# Mutating a nanobody against a Tctex-type dynein light chain

The target was a Sarcocystidae protein related to dynein light chain Tctex-type 1: MAATETLSKKAKWSVEEVERVILEVVEDQLQDVEYDEGVVSQWVNNICEECSRRLVDLKMPFKYIVQTAVLQRTGAGIHAGSSCFWEPADDGTIVCLWPRERLQSQEKKGGVQACVVVYVISL

The binder was a nanobody (VHH), which started as: QVQLQESGGGLVQAGGSLRLSCAVSGISISDFYMYWYRQAPGKQRELVAIINGDGSAGYADSAKGRFTISRDNTKNTVYLQMDNLKPEDTAVYYCNARTRGRNYWGQGTQVTVSS

Structure prediction before any mutation:
């Protein structure tokens, strides 16, 4: 009796696709703006919600946590990190900095930068 | 062929009011984040207000308390009610629509506030 051959295809998330979603969402909110205390909380909320919506629309079997920081560009550096106790083979973290070419930014103070962290957790 | 057409600008004395409109064709504004920006001569363009598809709104510090963004999805039109206008509000006002990497701008309408 021959065994049935089954091609196992495991759902995988793509760093490039998640990063592209994040960057498009960030640009929808932050392109051509200067930092403004009156609007920054809405930018943060919109980025988190739209990233979540677009990631869920990929219809992959994952949970997502989206965290966003929007900062006034002052020339100061930022480092962000996280530590997770989970399954490293299946779960992951993506950190996106925007704008991606900030090292060459001699733009006027008052511009914005963002750090978006997405945790992708397998179900 | 997406078009955003602003109207309602003009000359007004300080303390006055204007209502700007942005009539949109070719897209449904309910699917977009809708923005008002302004640009005074010699200055960078700055955000004035944003309204989300769900109707929630945000305002730059310079506009808060004086300006109100709203939308009418049945007319596919976004509004900016501007009250207690100041000479510093003098600028070309632009309507902008963004979603999923799509980005559309209107041609702008001039607002001039005299003292």
């Amino acid at each position: 009796m021959a065994a049935t051959e089954t091609l196992s295809k495991k759902a995988k998330w793509s760093v490039e696709e998640v990063e592209r979603v994040i960057l498009e969402v960030v640009e929808d909110q932050l392109q051509d703006v200067e930092y403004d205390e009156g609007v920054v909380s809405q930018w943060v909320n919109n980025i988190c919600e739209e990233c979540s919506r677009r990631l869920v629309d990929l219809k992959m079997p994952f949970k997502y946590i989206v965290q966003t920081a929007v900062l006034q560009r002052t020339g100061a550096g930022i480092h962000a990190g996280s530590s997770c106790f989970w399954e490293p083979a299946d779960d992951g973290t993506i950190v996106c900095l925007w704008p991606r070419e900030r090292l060459q930014s001699q733009e006027k103070k008052g511009g914005v930068q963002a750090c978006v962290v997405v945790y992708v957790i397998s179900l | 062929q997406v078009q955003l057409q602003e109207s309602g600008g003009g000359l007004v004395q300080a303390g006055g009011s204007l209502r700007l409109s942005c009539a949109v064709s070719g897209i449904s504004i309910s699917d977009f984040y809708m923005y008002w920006y302004r640009q005074a001569p010699g200055k960078q363009r700055e955000l004035v207000a944003i309204i989300n598809g769900d109707g929630s709104a945000g305002y730059a510090d310079s506009a808060k308390g004086r300006f109100t963004i709203s939308r009418d999805n049945t007319k596919n039109t976004v509004y900016l009610q501007m009250d207690n206008l100041k000479p510093e509000d003098t600028a070309v006002y632009y309507c902008n629509a963004r979603t999923r990497g799509r980005n559309y701008w209107g041609q702008g309408t001039q607002v001039t506030v005299s003292s």

The site spanned helical surface, including target Asp28, Gln42, Trp43, Asn46 and Arg54, and loops carrying Gln31, Asp32, Asp36 and Val39. The nanobody met it with all three CDRs and part of its framework. Numbering runs sequentially along each chain, not by an antibody scheme.

Every structure and effect described here was computed rather than measured. Each mutant was made from the working design, the best so far, and compared with it.

## Y33R and N103Y

Binder Tyr33, in CDR1, packed against target Asn46, while Asn103 in CDR3 only grazed target Gln31. According to the prediction, Y33R with N103Y made the binder far worse at holding the target. The mutant had no reliable pose. Losing the ring against Asn46 may have mattered, but the two mutations could not be separated.

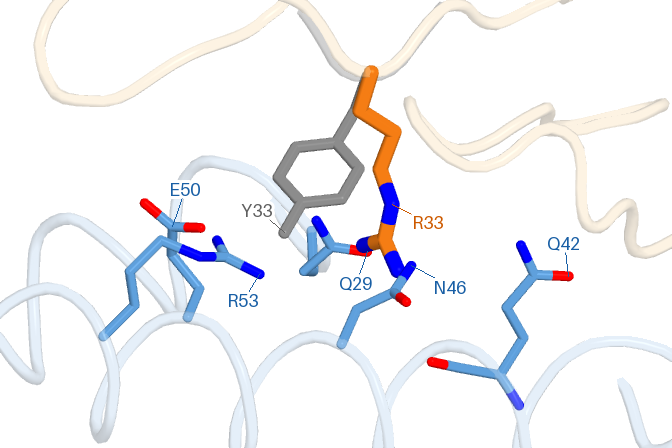
Y33R overlaid on the earlier design's pose near target Asn46 and Glu50, with the old side chain gray, the new one orange and target residues blue. These views use one predicted model apiece and draw its polar contacts as dashes; only those that persist from model to model count as bonds in the text.

## N103Q

This mutation lengthened the CDR3 amide that brushed target Gln31. Introducing N103Q decreased the predicted affinity, and the binder could no longer be placed with confidence. So marginal a contact does not explain the loss; Asn103 may instead have helped shape its own loop.

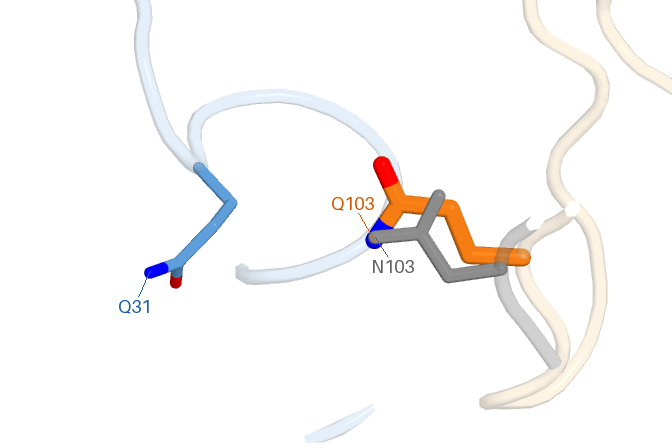
N103Q beside target Gln31.

## G58R

Gly58, in CDR2, hydrogen bonded through its backbone to target Gln42. The G58R mutant's modelled affinity was far lower than the working design's. No dependable pose emerged. Where the backbone lies this close to the target, a long, charged side chain was probably hard to accommodate.

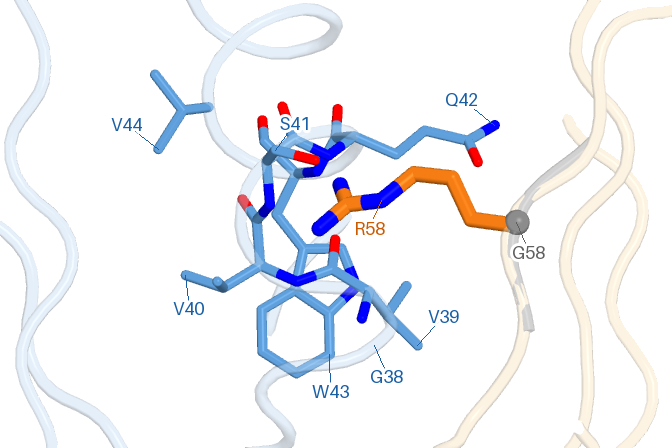
G58R superimposed on the earlier design's pose, near target Val39, Gln42 and Trp43.

## Y33I

Here the CDR1 ring resting on target Asn46 became a branched aliphatic group. With I at this position, recognition of the target was expected to deteriorate sharply, and the pose became uncertain. Hydrophobic bulk alone seemed insufficient, perhaps because isoleucine lacks tyrosine's flat face, reach and polar tip.

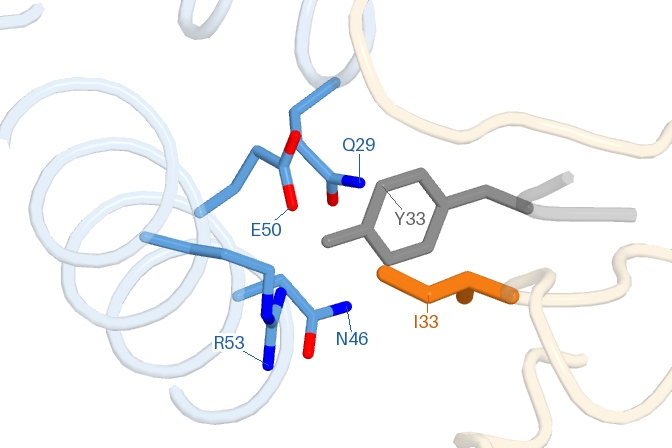
Y33I with target Gln29, Asn46, Glu50 and Arg53.

## S56G

Ser56, in CDR2, made only glancing contact with target Gln42. S56G severely impaired predicted binding and left no trustworthy pose. The lost contact was too slight to account for that. Glycine may have loosened the loop that presented Asn52 and Gly58 to Gln42.

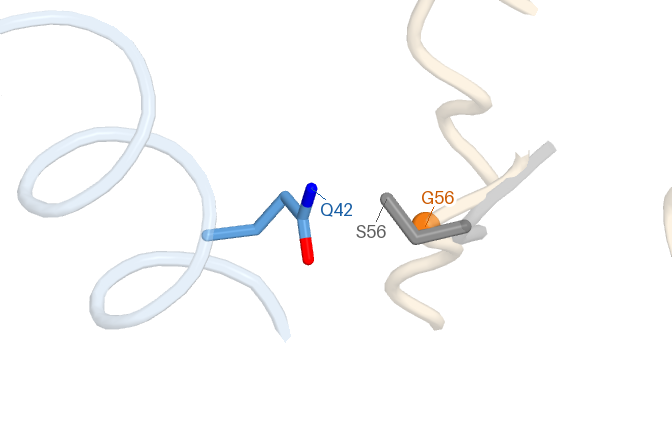
S56G beside target Gln42.

## R98N

Arg98, in CDR3, lay against target Asp28 and Gln31 and hydrogen bonded to their backbones. Versus the working design, R98N was computed to bind far worse. Its placement was unresolved. Asparagine can donate hydrogen bonds, but it is uncharged and probably too short to reach the same backbone groups.

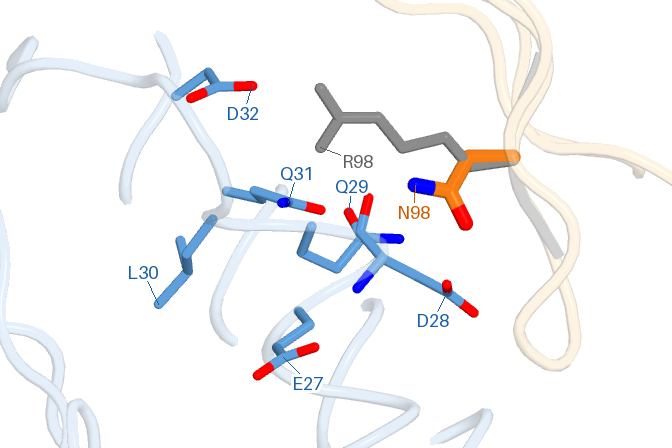
R98N overlaid on the earlier design's pose, near target Asp28, Gln31 and Asp32.

## Y33G

This mutation removed the CDR1 side chain that covered target Asn46. By the prediction, Y33G left the binder much less able to hold the target, with no convincing pose. Together with Y33I, it suggested that the tyrosine supplied packing that neither an empty space nor a differently shaped group could replace.

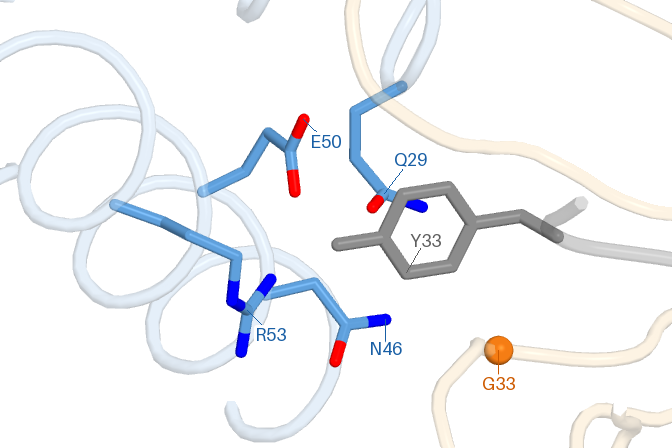
Y33G with target Gln29, Asn46, Glu50 and Arg53.

## G58N and Y59N

In CDR2, Gly58 made its backbone bond to target Gln42, and Tyr59 skimmed target Asp36, Gly38 and Val39. Introducing G58N and Y59N left the predicted affinity about unchanged, so neither was kept.

Asn58 retained the backbone bond, added a side-chain bond to Gln42, and packed on Val39 and Gln42. Asn59 remained peripheral. Elsewhere, binder Ser56 gained a backbone bond to Gln42, while binder Lys64 lost its packing on Gly38. Position 58 could apparently house a modest side chain in this pairing, but the added contacts brought no net benefit.

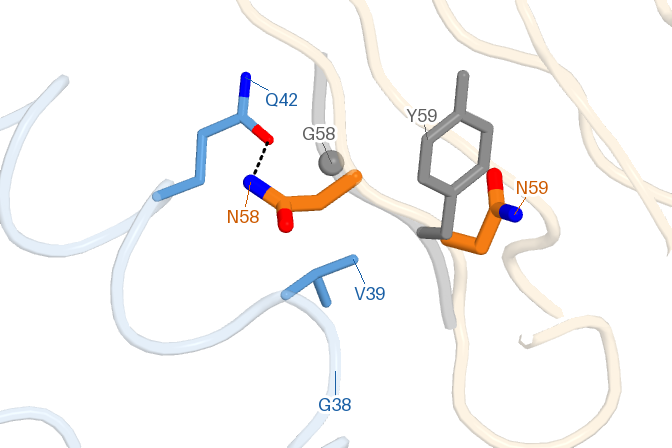
G58N and Y59N with target Gly38, Val39 and Gln42.

## Y59A

Tyr59, at the fringe of target Asp36, Gly38 and Val39, was now trimmed on its own. The Y59A mutant's predicted affinity was higher, and it became the working design.

Ala59 hardly touched the target either, but binder Ser56 again gained a backbone hydrogen bond to Gln42. Since that bond appeared with both replacements of Tyr59, removing the ring may have let CDR2 settle against the target.

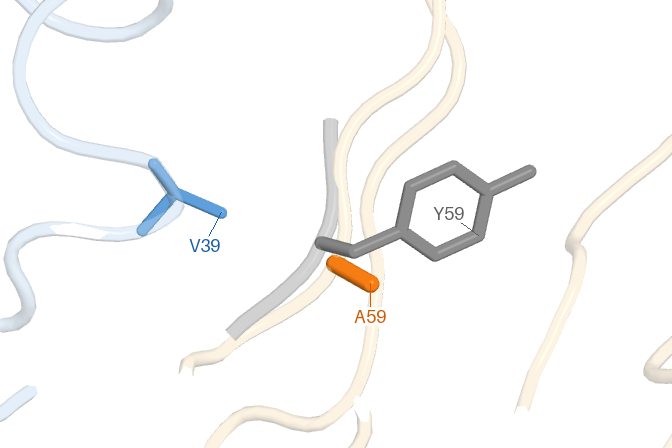
Y59A beside target Val39.

## Y33F and R100A

In the new working design, Tyr33 packed on target Asn46 and also hydrogen bonded to Glu50. Arg100, in CDR3, made a backbone bond to target Asp28 and a salt bridge with Asp57, and lay against the like-charged Arg54. With Y33F and R100A, recognition was expected to deteriorate greatly.

No credible pose remained. The pair removed both the hydroxyl serving Glu50 and the charge serving Asp57, and either loss could have been responsible.

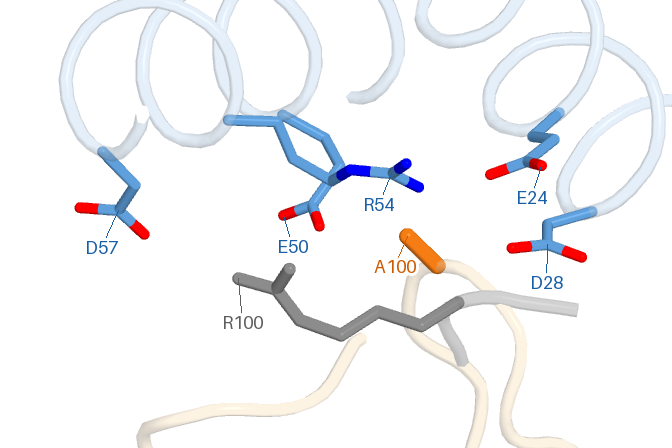
R100A with target Asp28, Glu50, Arg54 and Asp57.

## R100M

Methionine offered a long but neutral substitute for the arginine that packed on target Arg54 and paired with Asp57. R100M strongly impaired modelled binding, and the pose was no longer well defined. The salt bridge seemed to be worth more than any relief from repulsion by Arg54.

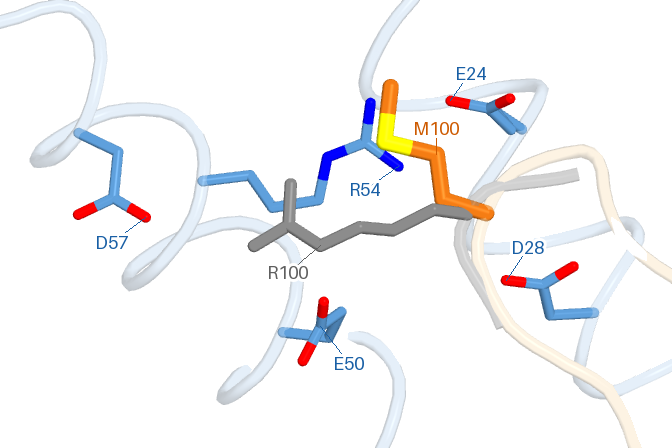
R100M superimposed on the earlier design's pose, near target Asp28, Glu50, Arg54 and Asp57.

## T99L

Thr99 sat between the two CDR3 arginines, just brushing target Asp28. Against the working design, T99L was predicted to bind better, and it was carried forward alongside Y59A.

Leu99 only grazed Asp28 and Glu50, while binder Ile50 began to pack on target Val39. These contacts offer little explanation. Replacing a β-branched residue may have adjusted CDR3 and the arginines on either side.

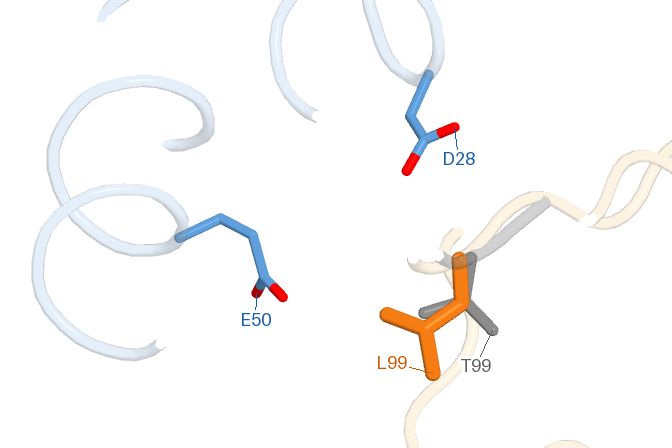
T99L with target Asp28 and Glu50.

## R98Y

Besides its packing and hydrogen bonds at target Asp28 and Gln31, Arg98 now formed a salt bridge with Asp32. According to the prediction, R98Y made the binder far worse at holding the target, and no reliable pose was found. Tyrosine is longer than asparagine, yet neither served, which pointed to a need for arginine's flexible reach and positive, hydrogen-bonding tip.

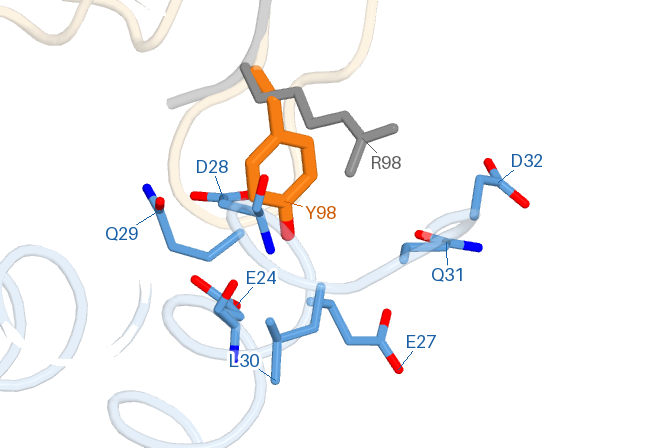
R98Y overlaid on the earlier design's pose, near target Asp28, Gln31 and Asp32.

## Y33F and R100I

By this stage Tyr33 packed on target Asn46 and Glu50 and hydrogen bonded to the latter. Arg100 formed salt bridges with both Glu50 and Asp57, keeping its contacts with Asp28 and Arg54. Introducing Y33F and R100I greatly decreased the computed affinity and left the placement uncertain.

Both mutations withdrew polar partners from Glu50. Because losing the arginine alone had already been costly, this mutant could not show what the tyrosine hydroxyl was worth.

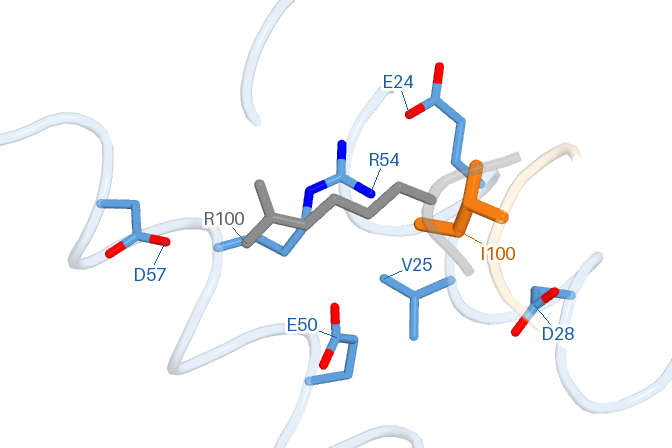
R100I with target Asp28, Glu50, Arg54 and Asp57.

## L99A and R100D

Leu99 lightly touched target Asp28 and Glu50, and Arg100 bridged Glu50 and Asp57 alongside Arg54. With L99A and R100D, the modelled affinity was far lower than the working design's.

Ala99 grazed only Asp28. Asp100 kept the backbone bond to Asp28 and formed a salt bridge with Arg54, but gave up arginine's bridges and brought negative charge close to Glu50. Binder Tyr33 lost its bond to Glu50, and packing on target Val39 passed from binder Ile50 to Leu47. Satisfying Arg54 seemed a poor trade in these acidic surroundings, although L99A may have shared the blame.

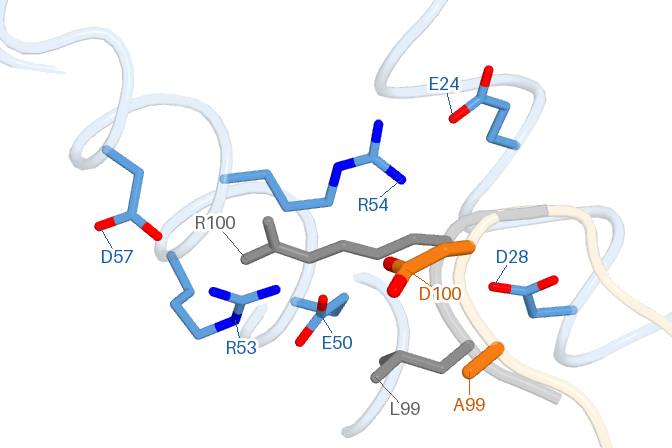
L99A and R100D with target Asp28, Glu50, Arg54 and Asp57.

## Y35S and S56T

Tyr35, in CDR1, hydrogen bonded to the backbone of target Asp28, and Ser56 used its own backbone to bond to Gln42. With Y35S and S56T, recognition was expected to improve, and both entered the working design.

Ser35 made no persistent contact, Thr56 preserved the bond to Gln42, and binder Ile50 no longer packed on Val39. The contacts do not explain the gain. Threonine may have stiffened CDR2, the converse of what glycine might have done, or the smaller residue 35 may have eased the fit. Neither mutation was tested alone.

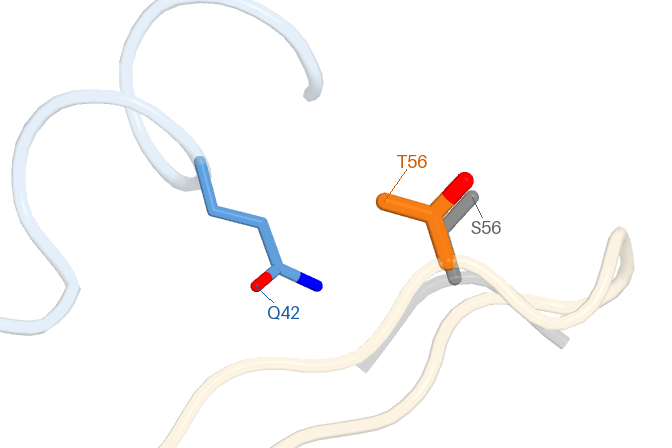
S56T beside target Gln42.

## R100Q

Glutamine put a neutral polar group in place of the arginine bridging target Glu50 and Asp57. R100Q severely impaired predicted binding. Gln100 retained the backbone bond to Asp28 and the packing on Arg54, but both salt bridges disappeared. That made positive charge the likeliest requirement here, consistent with every other replacement at this position.

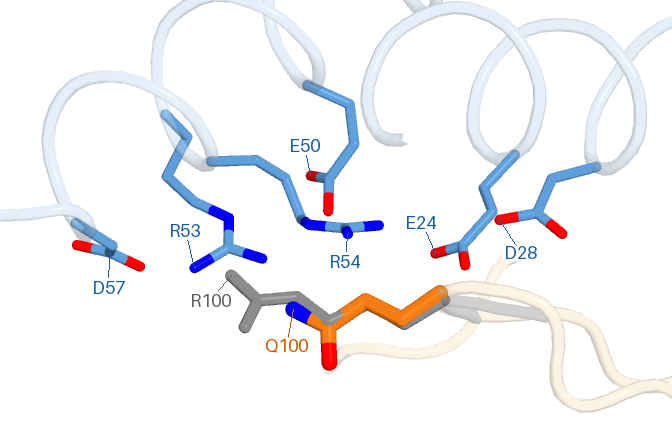
R100Q with target Asp28, Glu50, Arg54 and Asp57.

## The resulting design

The best design carried Y35S, S56T, Y59A and T99L. It had a confidently modelled interface and was predicted to bind far better than the starting nanobody.

Its sequence was: QVQLQESGGGLVQAGGSLRLSCAVSGISISDFYMSWYRQAPGKQRELVAIINGDGTAGAADSAKGRFTISRDNTKNTVYLQMDNLKPEDTAVYYCNARLRGRNYWGQGTQVTVSS

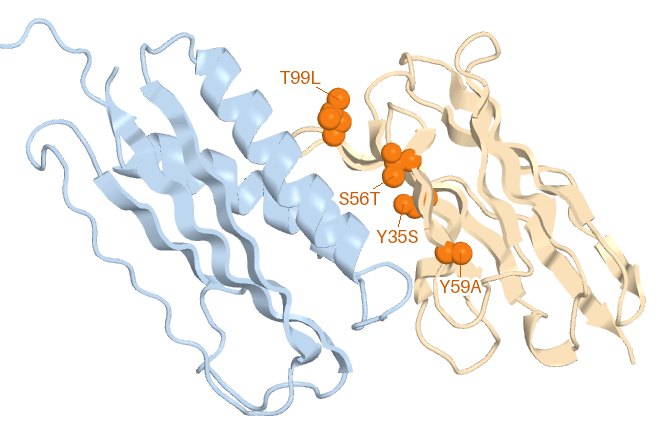
The final complex, with the target pale blue, the binder pale orange and the side chains that differ from the start as orange spheres.

## What this target wants from a binder

The predictions favored long, positive side chains in CDR3. Binder Arg98 engaged target Asp32 and the backbone at Asp28 and Gln31, while Arg100 paired with Glu50 and Asp57 despite the nearby Arg54. In CDR1 they favored Tyr33, with its ring on Asn46 and its hydroxyl at Glu50.

Much of the remaining interface used the binder's backbone: Thr56 and Gly58 bonded to target Gln42, Arg100 and Gly101 to Asp28, and Asp61 to Asp36. Binder Asn52 also bonded to Gln42 and Asn46, and framework Leu47 packed on target Val33 and Trp43, though neither was mutated.

The predicted gains came from side chains around this core: alanine at 59, leucine at 99, and serine at 35 together with threonine at 56. The predictions argued against neutral residues at 98 or 100, an acid at 100, isoleucine or glycine at 33, arginine at 58, glycine at 56 and glutamine at 103. Light contact was no guarantee that a position could be changed freely.